The binder covers one continuous patch of the target: the end of a helix, two neighbouring strands and the loops around them. The strands offer small and greasy side chains, while charged residues, both acidic and basic, sit at the edges. The target is the PadR N-terminal domain-containing transcription regulator from Gemmatimonadota; PadR proteins are DNA-binding regulators. The binder is a nanobody of 126 residues. Structures and outcomes alike were computed, not measured: a model predicted each interface and scored it, and whether any design really binds is unknown.

Target sequence: MTTRLGEFEQLLLFALVRLGDNAYGVTIRREIESRAGRSVSSGAIHTAMERLESRGYVTSAVGEPTPRRGGKRKKFYRIQRAGAEALSRSYDALHEMAKGLRPKLADLTAQKPATR

Starting nanobody: QVQLQESGGGLVQAGGSLRLSCAASGGRYIVLLMAWFRQAPGKAREFAAGIDLGKDTIDYEDSVKGRFTISRDNAKNTMYLQMNSLKPEDTAVYYCAANQWTSPRGVRPESVYKYWGKGTQVTVSS

Here is the predicted structure of the unmutated complex.
């Protein structure tokens, strides 16, 4: 059974792989914005993580209790084996389709409109 | 590392009550999953009751429903099992089990739990 990952889900899982045990809303958002240039909201991250968790691709934990003076406990996420396998399949498929195309894409993006 | 300490076991007559406690300490994260398993003499260890604080759910094995109540005091990081209307068939070693991370497999499988107490004996005489 192959479950297809959406683009945002792939970015989230990549962020979890990079962040290791330091993956929570703020750090995940920063990772995606800095590497992919994609603006994301904390709400979108939590909603997508909930769906990934229901599929068994991630698990979550709540950080140690802290004093309650306007602060919130951090919800940490960790990629599961099934999630890593799904991510690898999606990455491999995209990599194979893109293989050898960087020069051609550069040419296509450099094309100028006709001047006549 | 999470450490679990059970207490409250003992000898009680059929129809009586006991309250088991399991105090959790240590670890980097809040203990989200906690459960009681029990092992009767000559039998496999089986799920009795479990609580998932992340999903706010409680589950009971059928033979204890209505008689056992699981609860949690989050401030003390302690889980309780109130056992009422005890029967000789409830005689077992009761083990506390815990995990800090959520699981898609619910609270019943033993493999969900990373940390285990040493167990406390409950004996129900007829």
């Amino acid at each position: 059974m192959t479950t297809r990952l959406g683009e945002f889900e792939q970015l989230l899982l990549f962020a979890l792989v990079r962040l290791g045990d330091n993956a929570y809303g703020v750090t995940i958002r920063r990772e995606i914005e800095s590497r992919a240039g994609r603006s994301v909201s904390s709400g979108a991250i939590h909603t997508a993580m909930e769906r990934l968790e229901s599929r068994g691709y991630v698990t979550s934990a709540v950080g140690e209790p802290t004093p309650r003076r306007g602060g919130k406990r951090k919800k940490f996420y960790r990629i599961q084996r099934a999630g890593a396998e799904a991510l690898s399949r999606s990455y491999d498929a995209l990599h194979e389709m893109a293989k050898g195309l960087r020069p051609k894409l550069a040419d296509l993006t450099a094309q100028k409109p006709a001047t006549r | 590392q999470v450490q679990l300490q059970e207490s409250g076991g003992g000898l009680v007559q059929a129809g009586g009550s006991l309250r088991l406690s399991c105090a959790a300490s240590g670890g980097r994260y809040i203990v989200l999953l906690m459960a009681w398993f029990r092992q009767a003499p000559g039998k496999a260890r089986e799920f009795a009751a479990g609580i998932d604080l992340g999903k706010d759910t409680i589950d009971y094995e059928d033979s204890v429903k209505g008689r056992f109540t699981i609860s949690r005091d989050n401030a003390k990081n302690t889980m309780y099992l109130q056992m009422n209307s005890l029967k000789p068939e409830d005689t077992a070693v009761y083990y506390c089990a815990a995990n800090q991370w959520t699981s898609p497999r619910g609270v019943r499988p033993e493999s969900v739990y990373k940390y285990w107490g040493k167990g406390t004996q409950v004996t129900v005489s007829s």

Numbering runs sequentially along each chain as shown. On the target, the patch comprises E53 in the helix, T59 to G63 and F76 to R78 in the strands, and G56, E64 to P67, R73 and Q80 in the loops. The nanobody reached it with CDR1 (around positions 27 to 32) and CDR3 (around 100 to 104). The starting design was the first reference; each variant was compared with the reference of the moment and replaced it only if predicted to bind better.

### Variant 1: positions 28 and 104

The changes were R to N at position 28 and P to A at position 104. In the reference, R28 in CDR1 formed a salt bridge with the target's D21 and a backbone-to-backbone hydrogen bond with its E64. P104 in CDR3 only grazed the target's G56.

Predicted affinity decreased greatly, and the reference stayed. The model found no placement it could trust, so there were no new contacts to read. N is shorter and uncharged, so it could not have replaced the salt bridge, which may have contributed.

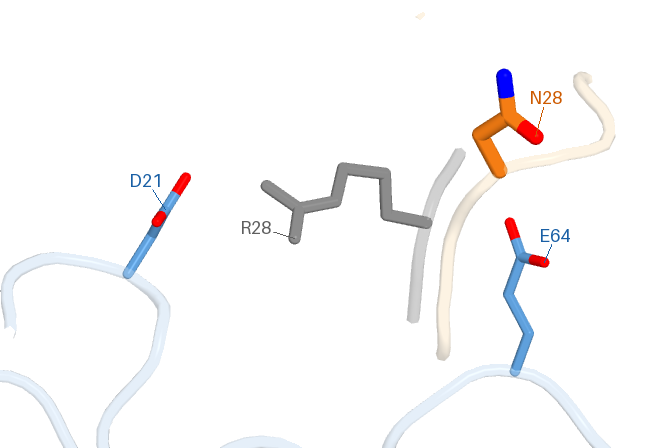
R to N at position 28, laid onto the earlier design's pose, with the old side chain gray, the new one orange and the target's D21 and E64 blue. Each close-up shows one of several predicted models, with close polar atoms joined by dashes; some don't hold up in repeat predictions, and the text doesn't count them.

### Variant 2: positions 29 and 32

Two CDR1 changes came together: Y to W at position 29 and L to Y at position 32. Y29 had packed against the target's A61, V62 and F76, and L32 against V62.

The modelled interface deteriorated severely, leaving the reference in place. Without a reliable pose, neither change could be singled out. One possibility is that the bulkier, more polar Y fitted poorly where L32 had been.

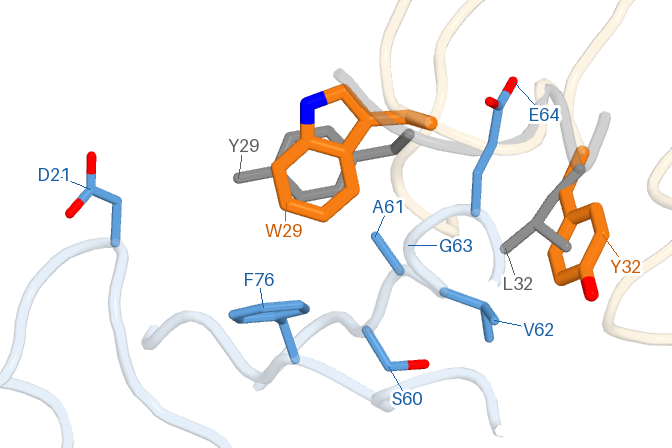
Y to W at position 29 and L to Y at position 32, near the target's D21, S60, A61, V62, G63, E64 and F76.

### Variant 3: positions 27 and 101

G became K at position 27, and W became Q at position 101. G27 had no steady contact with the target. W101, in CDR3, had the broadest reach of any binder residue, packing against the target's T59, S60, A61, F76, Y77 and R78.

A large predicted loss of affinity followed, and the reference was kept. No dependable placement emerged. Q is smaller and not aromatic, so it probably could not cover the surface that W101 had covered.

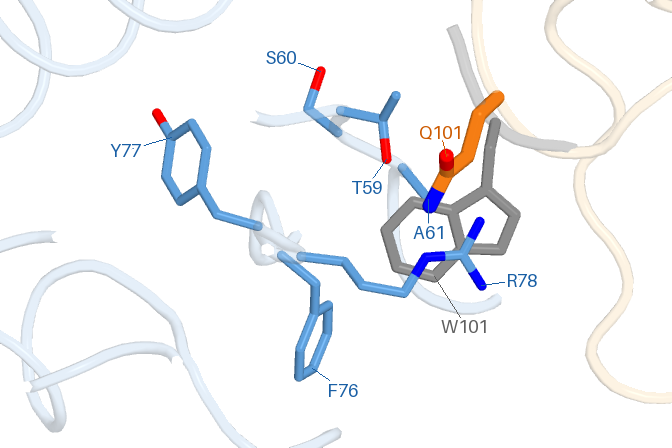
W to Q at position 101, laid onto the earlier design's pose, with the target's T59, S60, A61, F76, Y77 and R78.

### Variant 4: positions 28 and 101

This variant carried R to K at position 28 and W to G at position 101. R28 still had its salt bridge to the target's D21 and its backbone bond with E64; W101 still lay across both target strands.

Again predicted affinity decreased greatly, and the reference did not change. The interface could not be placed with confidence. K keeps the positive charge of R, whereas G has no side chain to pack, so the loss of W101 is the likelier cause, though the pairing leaves this unproven.

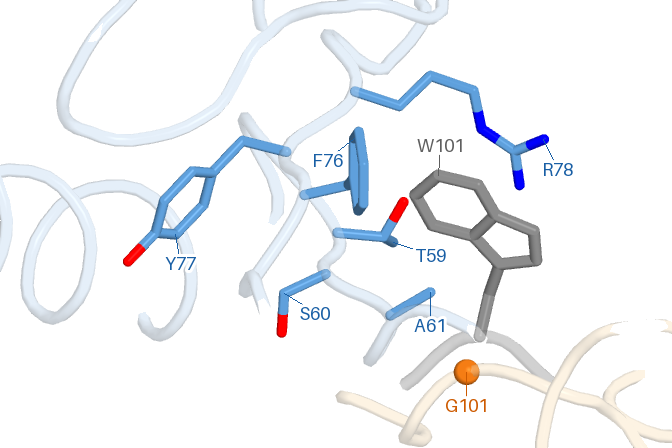
W to G at position 101, laid onto the earlier design's pose, with the target's T59, S60, A61, F76, Y77 and R78.

### Variant 5: positions 27 and 102

The changes were G to L at position 27, which had no steady contact, and T to P at position 102. T102 in CDR3 was held by hydrogen bonds: its side chain bonded to the target's E53 and to the backbone of S60, and its backbone bonded with that of S60.

The modelled interface deteriorated severely, so the reference stood. No credible pose was returned. The side chain of P cannot hydrogen-bond, which may be part of the reason.

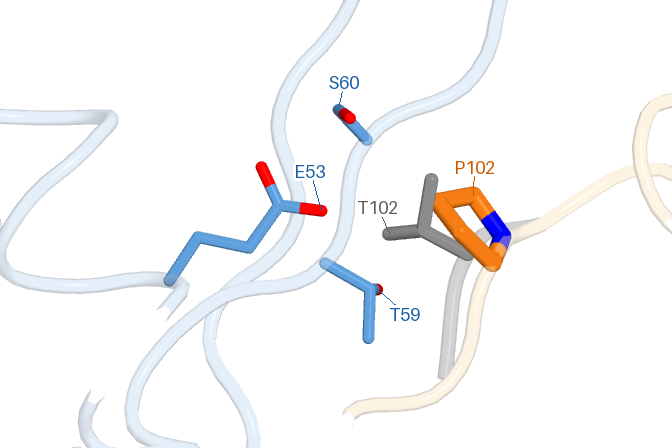
T to P at position 102, laid onto the earlier design's pose, with the target's E53, T59 and S60.

### Variant 6: positions 32 and 102

Here L became Y at position 32, where L32 packed against the target's V62, and T became V at position 102, where T102 bonded to E53 and S60.

Predicted affinity fell by a large margin, and the reference remained. The model was again unsure of the placement. V is close to T in size but cannot hydrogen-bond through its side chain, so lost polar contacts are a plausible factor; the change at position 32 may also have mattered.

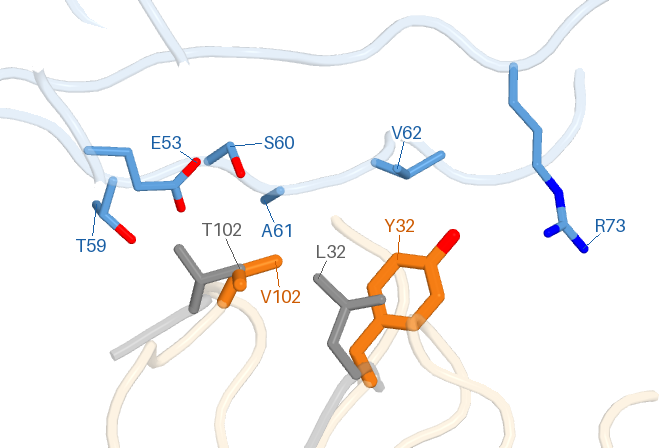
T to V at position 102 and L to Y at position 32, near the target's E53, T59, S60, A61, V62 and R73.

### Variant 7: positions 29 and 32

Y became R at position 29, and L became M at position 32. Y29 had packed against the target's A61, V62 and F76; L32 had packed against V62.

The modelled interface deteriorated clearly, though less than in the variants before it, and the reference was retained. R29 hydrogen-bonded to the backbone of the target's D21 and packed against V62 and G63, but no longer against A61 or F76. M32 kept V62, while the binder's R28 lost its salt bridge to D21. The reduced packing at position 29 probably outweighed the new hydrogen bond.

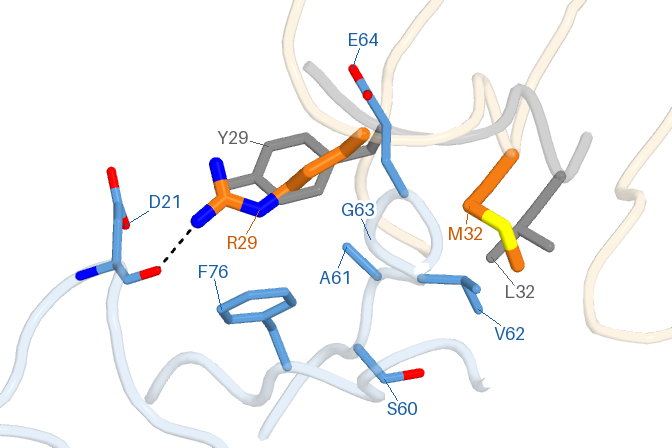
Y to R at position 29 and L to M at position 32, near the target's D21, S60, A61, V62, G63, E64 and F76.

### Variant 8: positions 29 and 104

The pair was Y to H at position 29 and P to Y at position 104. Y29 packed against the target's A61, V62 and F76, whereas P104 made only slight contact with G56.

Predicted affinity decreased greatly; the reference was unchanged. No trustworthy pose showed where either new side chain went. H is smaller and more polar than Y, so it may have filled the greasy surface less well.

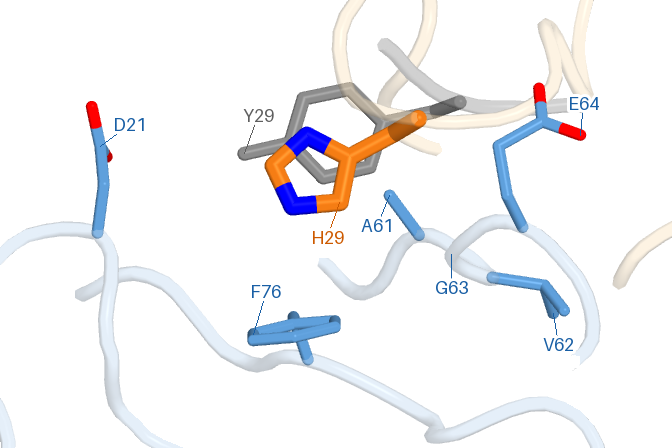
Y to H at position 29, near the target's D21, A61, V62, G63, E64 and F76.

### Variant 9: positions 29 and 102

R replaced Y at position 29, and K replaced T at position 102. The old Y29 packed against the target's A61, V62 and F76; T102 hydrogen-bonded to E53 and S60.

Predicted affinity was essentially unchanged, and the reference was kept. R29 bonded to the backbone of the target's D21 and packed against A61, V62, G63 and F76. K102 kept the backbone bond with S60 and gained one to T59 through its own backbone, but lost E53 and sat near the like-charged K75. The binder's R28 exchanged its D21 salt bridge for a hydrogen bond to N22 and packing against F76, and came close to the like-charged K74. Gains and losses may roughly have cancelled.

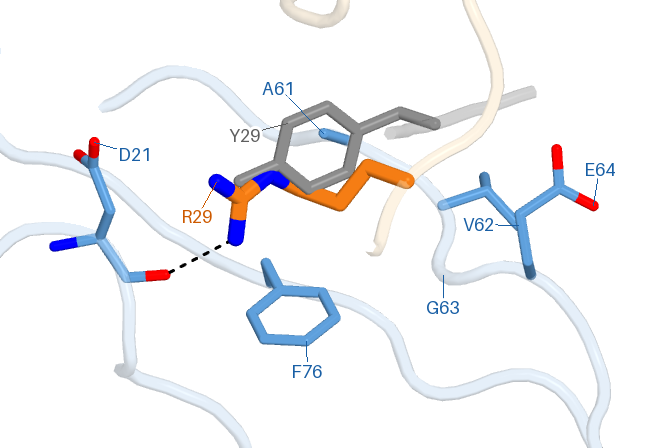
Y to R at position 29, near the target's D21, A61, V62, G63, E64 and F76.

### Variant 10: positions 100 and 104

Two CDR3 changes were made: Q to V at position 100 and P to A at position 104. Q100 lightly touched the target's S60 and A61, and P104 lightly touched G56.

The modelled interface improved, and this variant became the reference, carrying V100 and A104 forward. V100 made the same light contacts as Q100, while A104 now packed against G56. R28 lost its salt bridge to D21, so that bridge was not needed for the predicted gain. The closer packing of A104 may have helped, but the two changes were not separated.

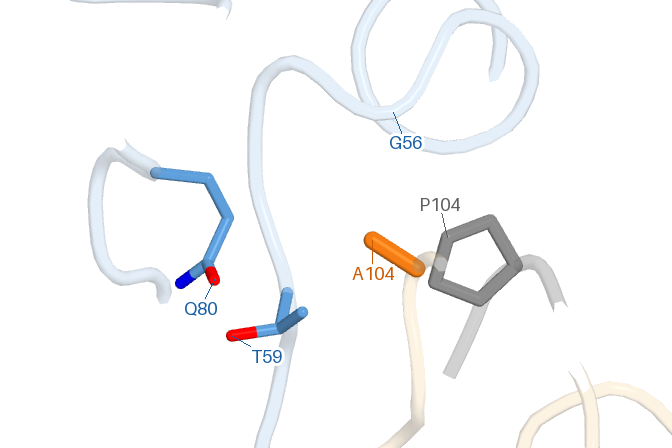
P to A at position 104, near the target's G56, T59 and Q80.

### Variant 11: positions 32 and 101

L became E at position 32, and W became L at position 101. In the new reference, L32 packed against the target's A61, and W101 still spanned T59, S60, A61, F76, Y77 and R78.

Predicted affinity dropped heavily, and the reference held. No pose was reliable enough to show new contacts. L is greasy but smaller than W and lacks its aromatic ring, so it probably covered less of the strands; the charge of E32 beside a greasy surface may have added to the loss.

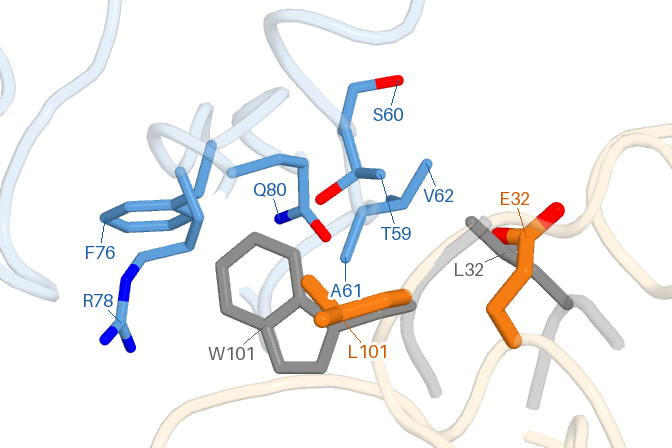
W to L at position 101 and L to E at position 32, near the target's T59, S60, A61, V62, F76, R78 and Q80.

### Variant 12: positions 29 and 30

The changes were Y to A at position 29 and I to Y at position 30. Y29 packed against the target's A61, V62, G63 and F76. I30 packed against V62, E64 and R73, and shared a backbone-to-backbone hydrogen bond with V62.

The modelled interface deteriorated severely, and the reference stayed. The whole binder shifted. A29 only brushed V62 and G63, and Y30 kept packing against V62 but lost the backbone bond. A is probably too small to fill the space of Y29.

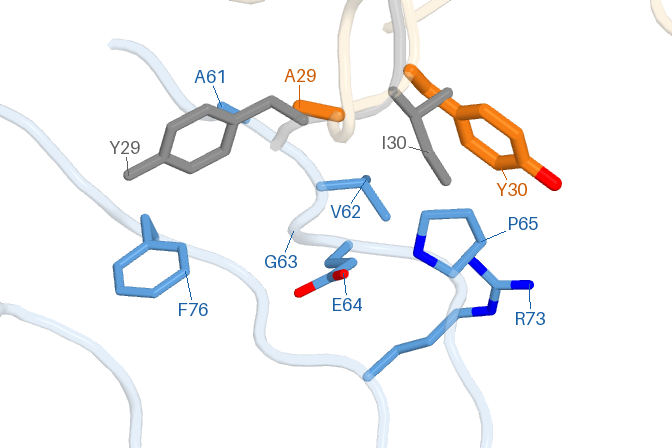
I to Y at position 30 and Y to A at position 29, near the target's A61, V62, G63, E64, P65, R73 and F76.

### Variant 13: positions 30 and 102

I became E at position 30, and T became R at position 102. I30 contacted the target's V62, E64 and R73; T102 bonded to E53 and S60.

Predicted affinity decreased plainly, so the reference was not replaced. E30 kept its backbone bond with V62 and gained a salt bridge with R73. R102 formed a salt bridge with E53 and kept the backbone bond with S60, but lay near the like-charged K75. That repulsion may have offset the new attractions.

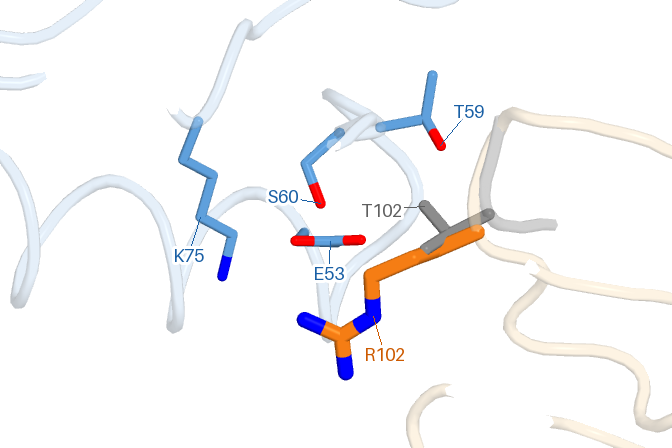
T to R at position 102, near the target's E53, T59, S60 and K75.

### Variant 14: positions 29 and 30

This variant combined Y to W at position 29 with I to E at position 30. Y29 packed against the target's A61, V62, G63 and F76, and I30 against V62, E64 and R73, with a backbone bond to V62.

Predicted affinity increased, and the variant became the reference, with W29 and E30 carried forward. W29 kept all the packing of Y29 and added P65. E30 retained V62 and the backbone bond, but formed no salt bridge. The backbone of R28 gained a hydrogen bond to R73, and A104 packed against Q80. The larger aromatic surface of W29 is a reasonable explanation, though E30 arrived with it.

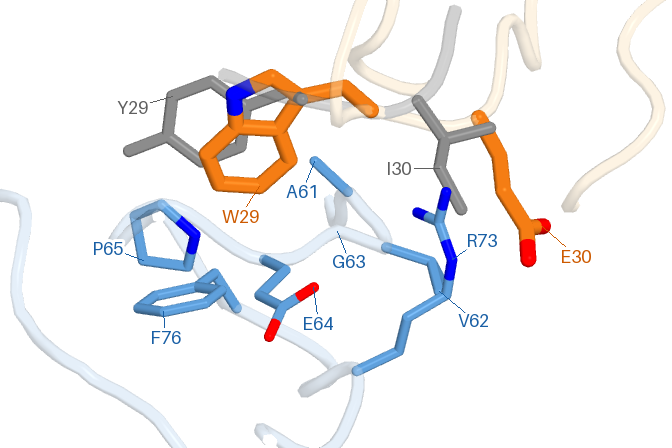
Y to W at position 29 and I to E at position 30, near the target's A61, V62, G63, E64, P65, R73 and F76.

### Variant 15: positions 55 and 103

K became R at position 55 in CDR2, where K55 packed against the target's E53. S became A at position 103, where S103 slightly touched T59.

The modelled interface deteriorated severely, and the reference remained. Yet R55 still packed against E53 and also bonded to its backbone, and A103 touched T59 as before. W29 lost P65, and R28 lost its backbone bond to R73. These modest differences do not explain so large a fall.

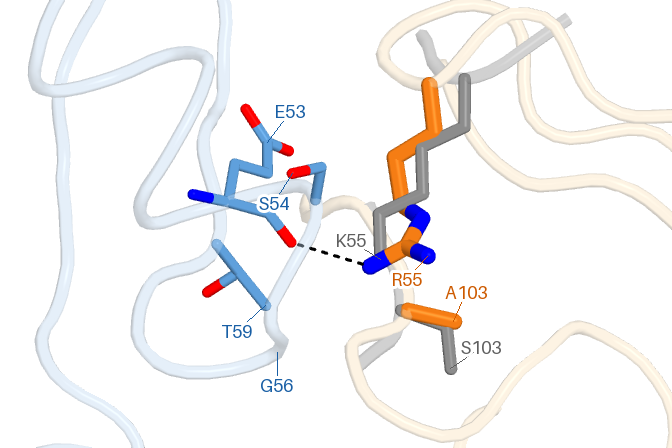
K to R at position 55 and S to A at position 103, near the target's E53, S54, G56 and T59.

### Variant 16: positions 28 and 103

F replaced R at position 28, and L replaced S at position 103. R28 had backbone hydrogen bonds to the target's E64 and R73 and packed against P67; S103 lay lightly against T59.

A large predicted decrease in affinity left the reference as it was. With no convincing pose, the contacts offer no explanation. Both new side chains are greasier than the old ones, which may have suited these positions poorly.

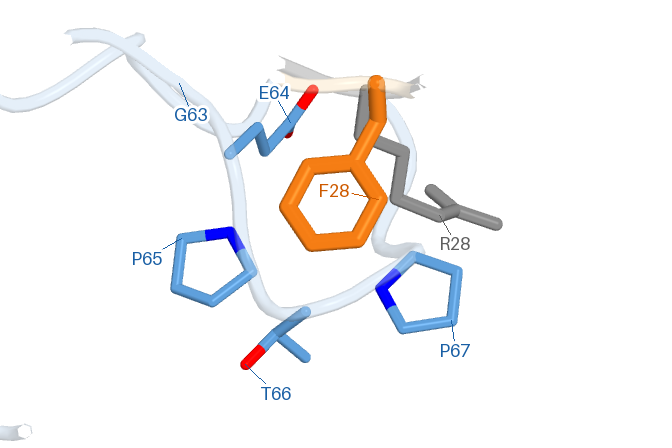
R to F at position 28, laid onto the earlier design's pose, with the target's G63, E64, P65, T66 and P67.

### Variant 17: positions 100 and 103

The changes were small: V to I at position 100, where V100 lightly touched the target's S60 and A61, and S to T at position 103, beside T59.

Even so, predicted affinity decreased greatly, and the reference was kept. I100 made the same light contacts, but T103 had none that were steady. E30 gained a salt bridge with R73, while W29 lost P65, L32 lost A61 and K55 lost E53. The added bulk may have disturbed the fit, but the contacts do not show which change was responsible.

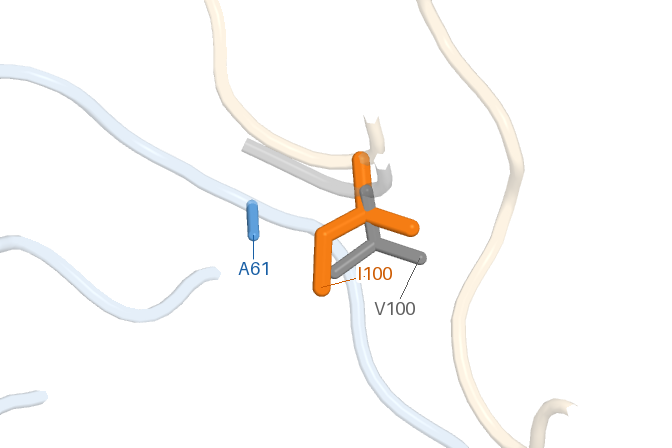
V to I at position 100, near the target's A61.

### Variant 18: positions 55 and 101

K became R at position 55, and W became Q at position 101. K55 packed against the target's E53; W101 packed against T59, S60, A61, F76, Y77 and R78.

The modelled interface deteriorated severely, and the reference stood. R55 gained a salt bridge with E53 and a hydrogen bond to its backbone, and E30 gained a salt bridge with R73. Q101 hydrogen-bonded to T59 and to the backbone of S60, but packed only against T59. Those polar gains probably could not repay the lost aromatic packing.

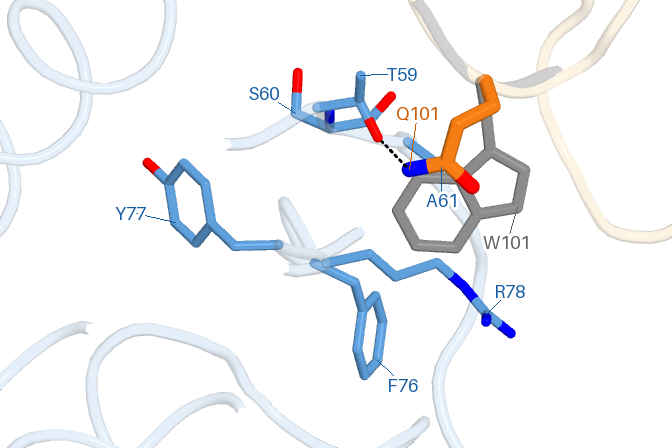
W to Q at position 101, near the target's T59, S60, A61, F76, Y77 and R78.

### The best design and what this target wants

The best design was the reference set by variant 14. It differs from the start by Y to W at position 29, I to E at position 30, Q to V at position 100 and P to A at position 104. Its predicted affinity was far higher than the start's, with moderate confidence in the modelled interface.

Final nanobody: QVQLQESGGGLVQAGGSLRLSCAASGGRWEVLLMAWFRQAPGKAREFAAGIDLGKDTIDYEDSVKGRFTISRDNAKNTMYLQMNSLKPEDTAVYYCAANVWTSARGVRPESVYKYWGKGTQVTVSS

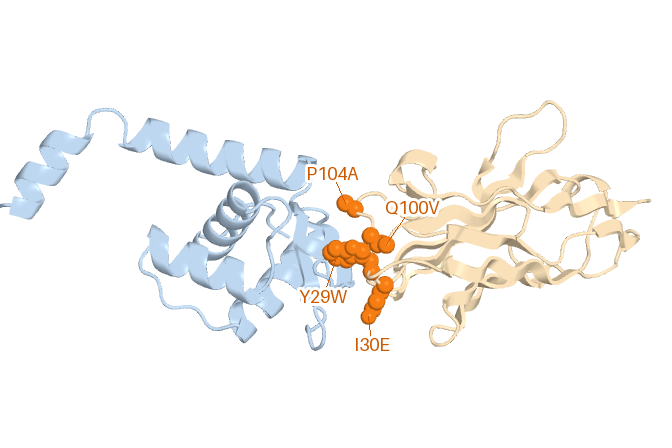
The whole final complex, with the target pale blue, the binder pale orange and the side chains that differ from the start shown as orange spheres.

The predictions favor a large aromatic at position 101, lying across the target's two strands. Q, G and L there all came with large losses, though always beside another change. Position 29 also favors broad packing over A61, V62, G63 and F76: W was in the best design, but failed alongside Y at position 32; R was tolerated in one pairing and worse in another; the smaller H and A accompanied large losses.

At position 102, T suits the polar spot formed by E53 and S60. P and V, whose side chains cannot hydrogen-bond, came with large losses; K was neutral in its pairing and R was worse, both near K75. At position 32, keep L: Y, E and M never accompanied a gain. E at position 30 is acceptable when W is at position 29, but its salt bridge with R73 appeared only in variants that lost affinity, so it is no guarantee of improvement.

Small side chains suit the edge near G56, where A104 was part of both gains, although it did not rescue N at position 28. Leave S103 alone, since A, L and T all came with large losses, and treat K55 cautiously, since R gained contacts there without any predicted benefit. R28 is also best kept, although its salt bridge to D21 proved dispensable. Above all, the predictions advise against trading broad aromatic packing for a few new polar contacts.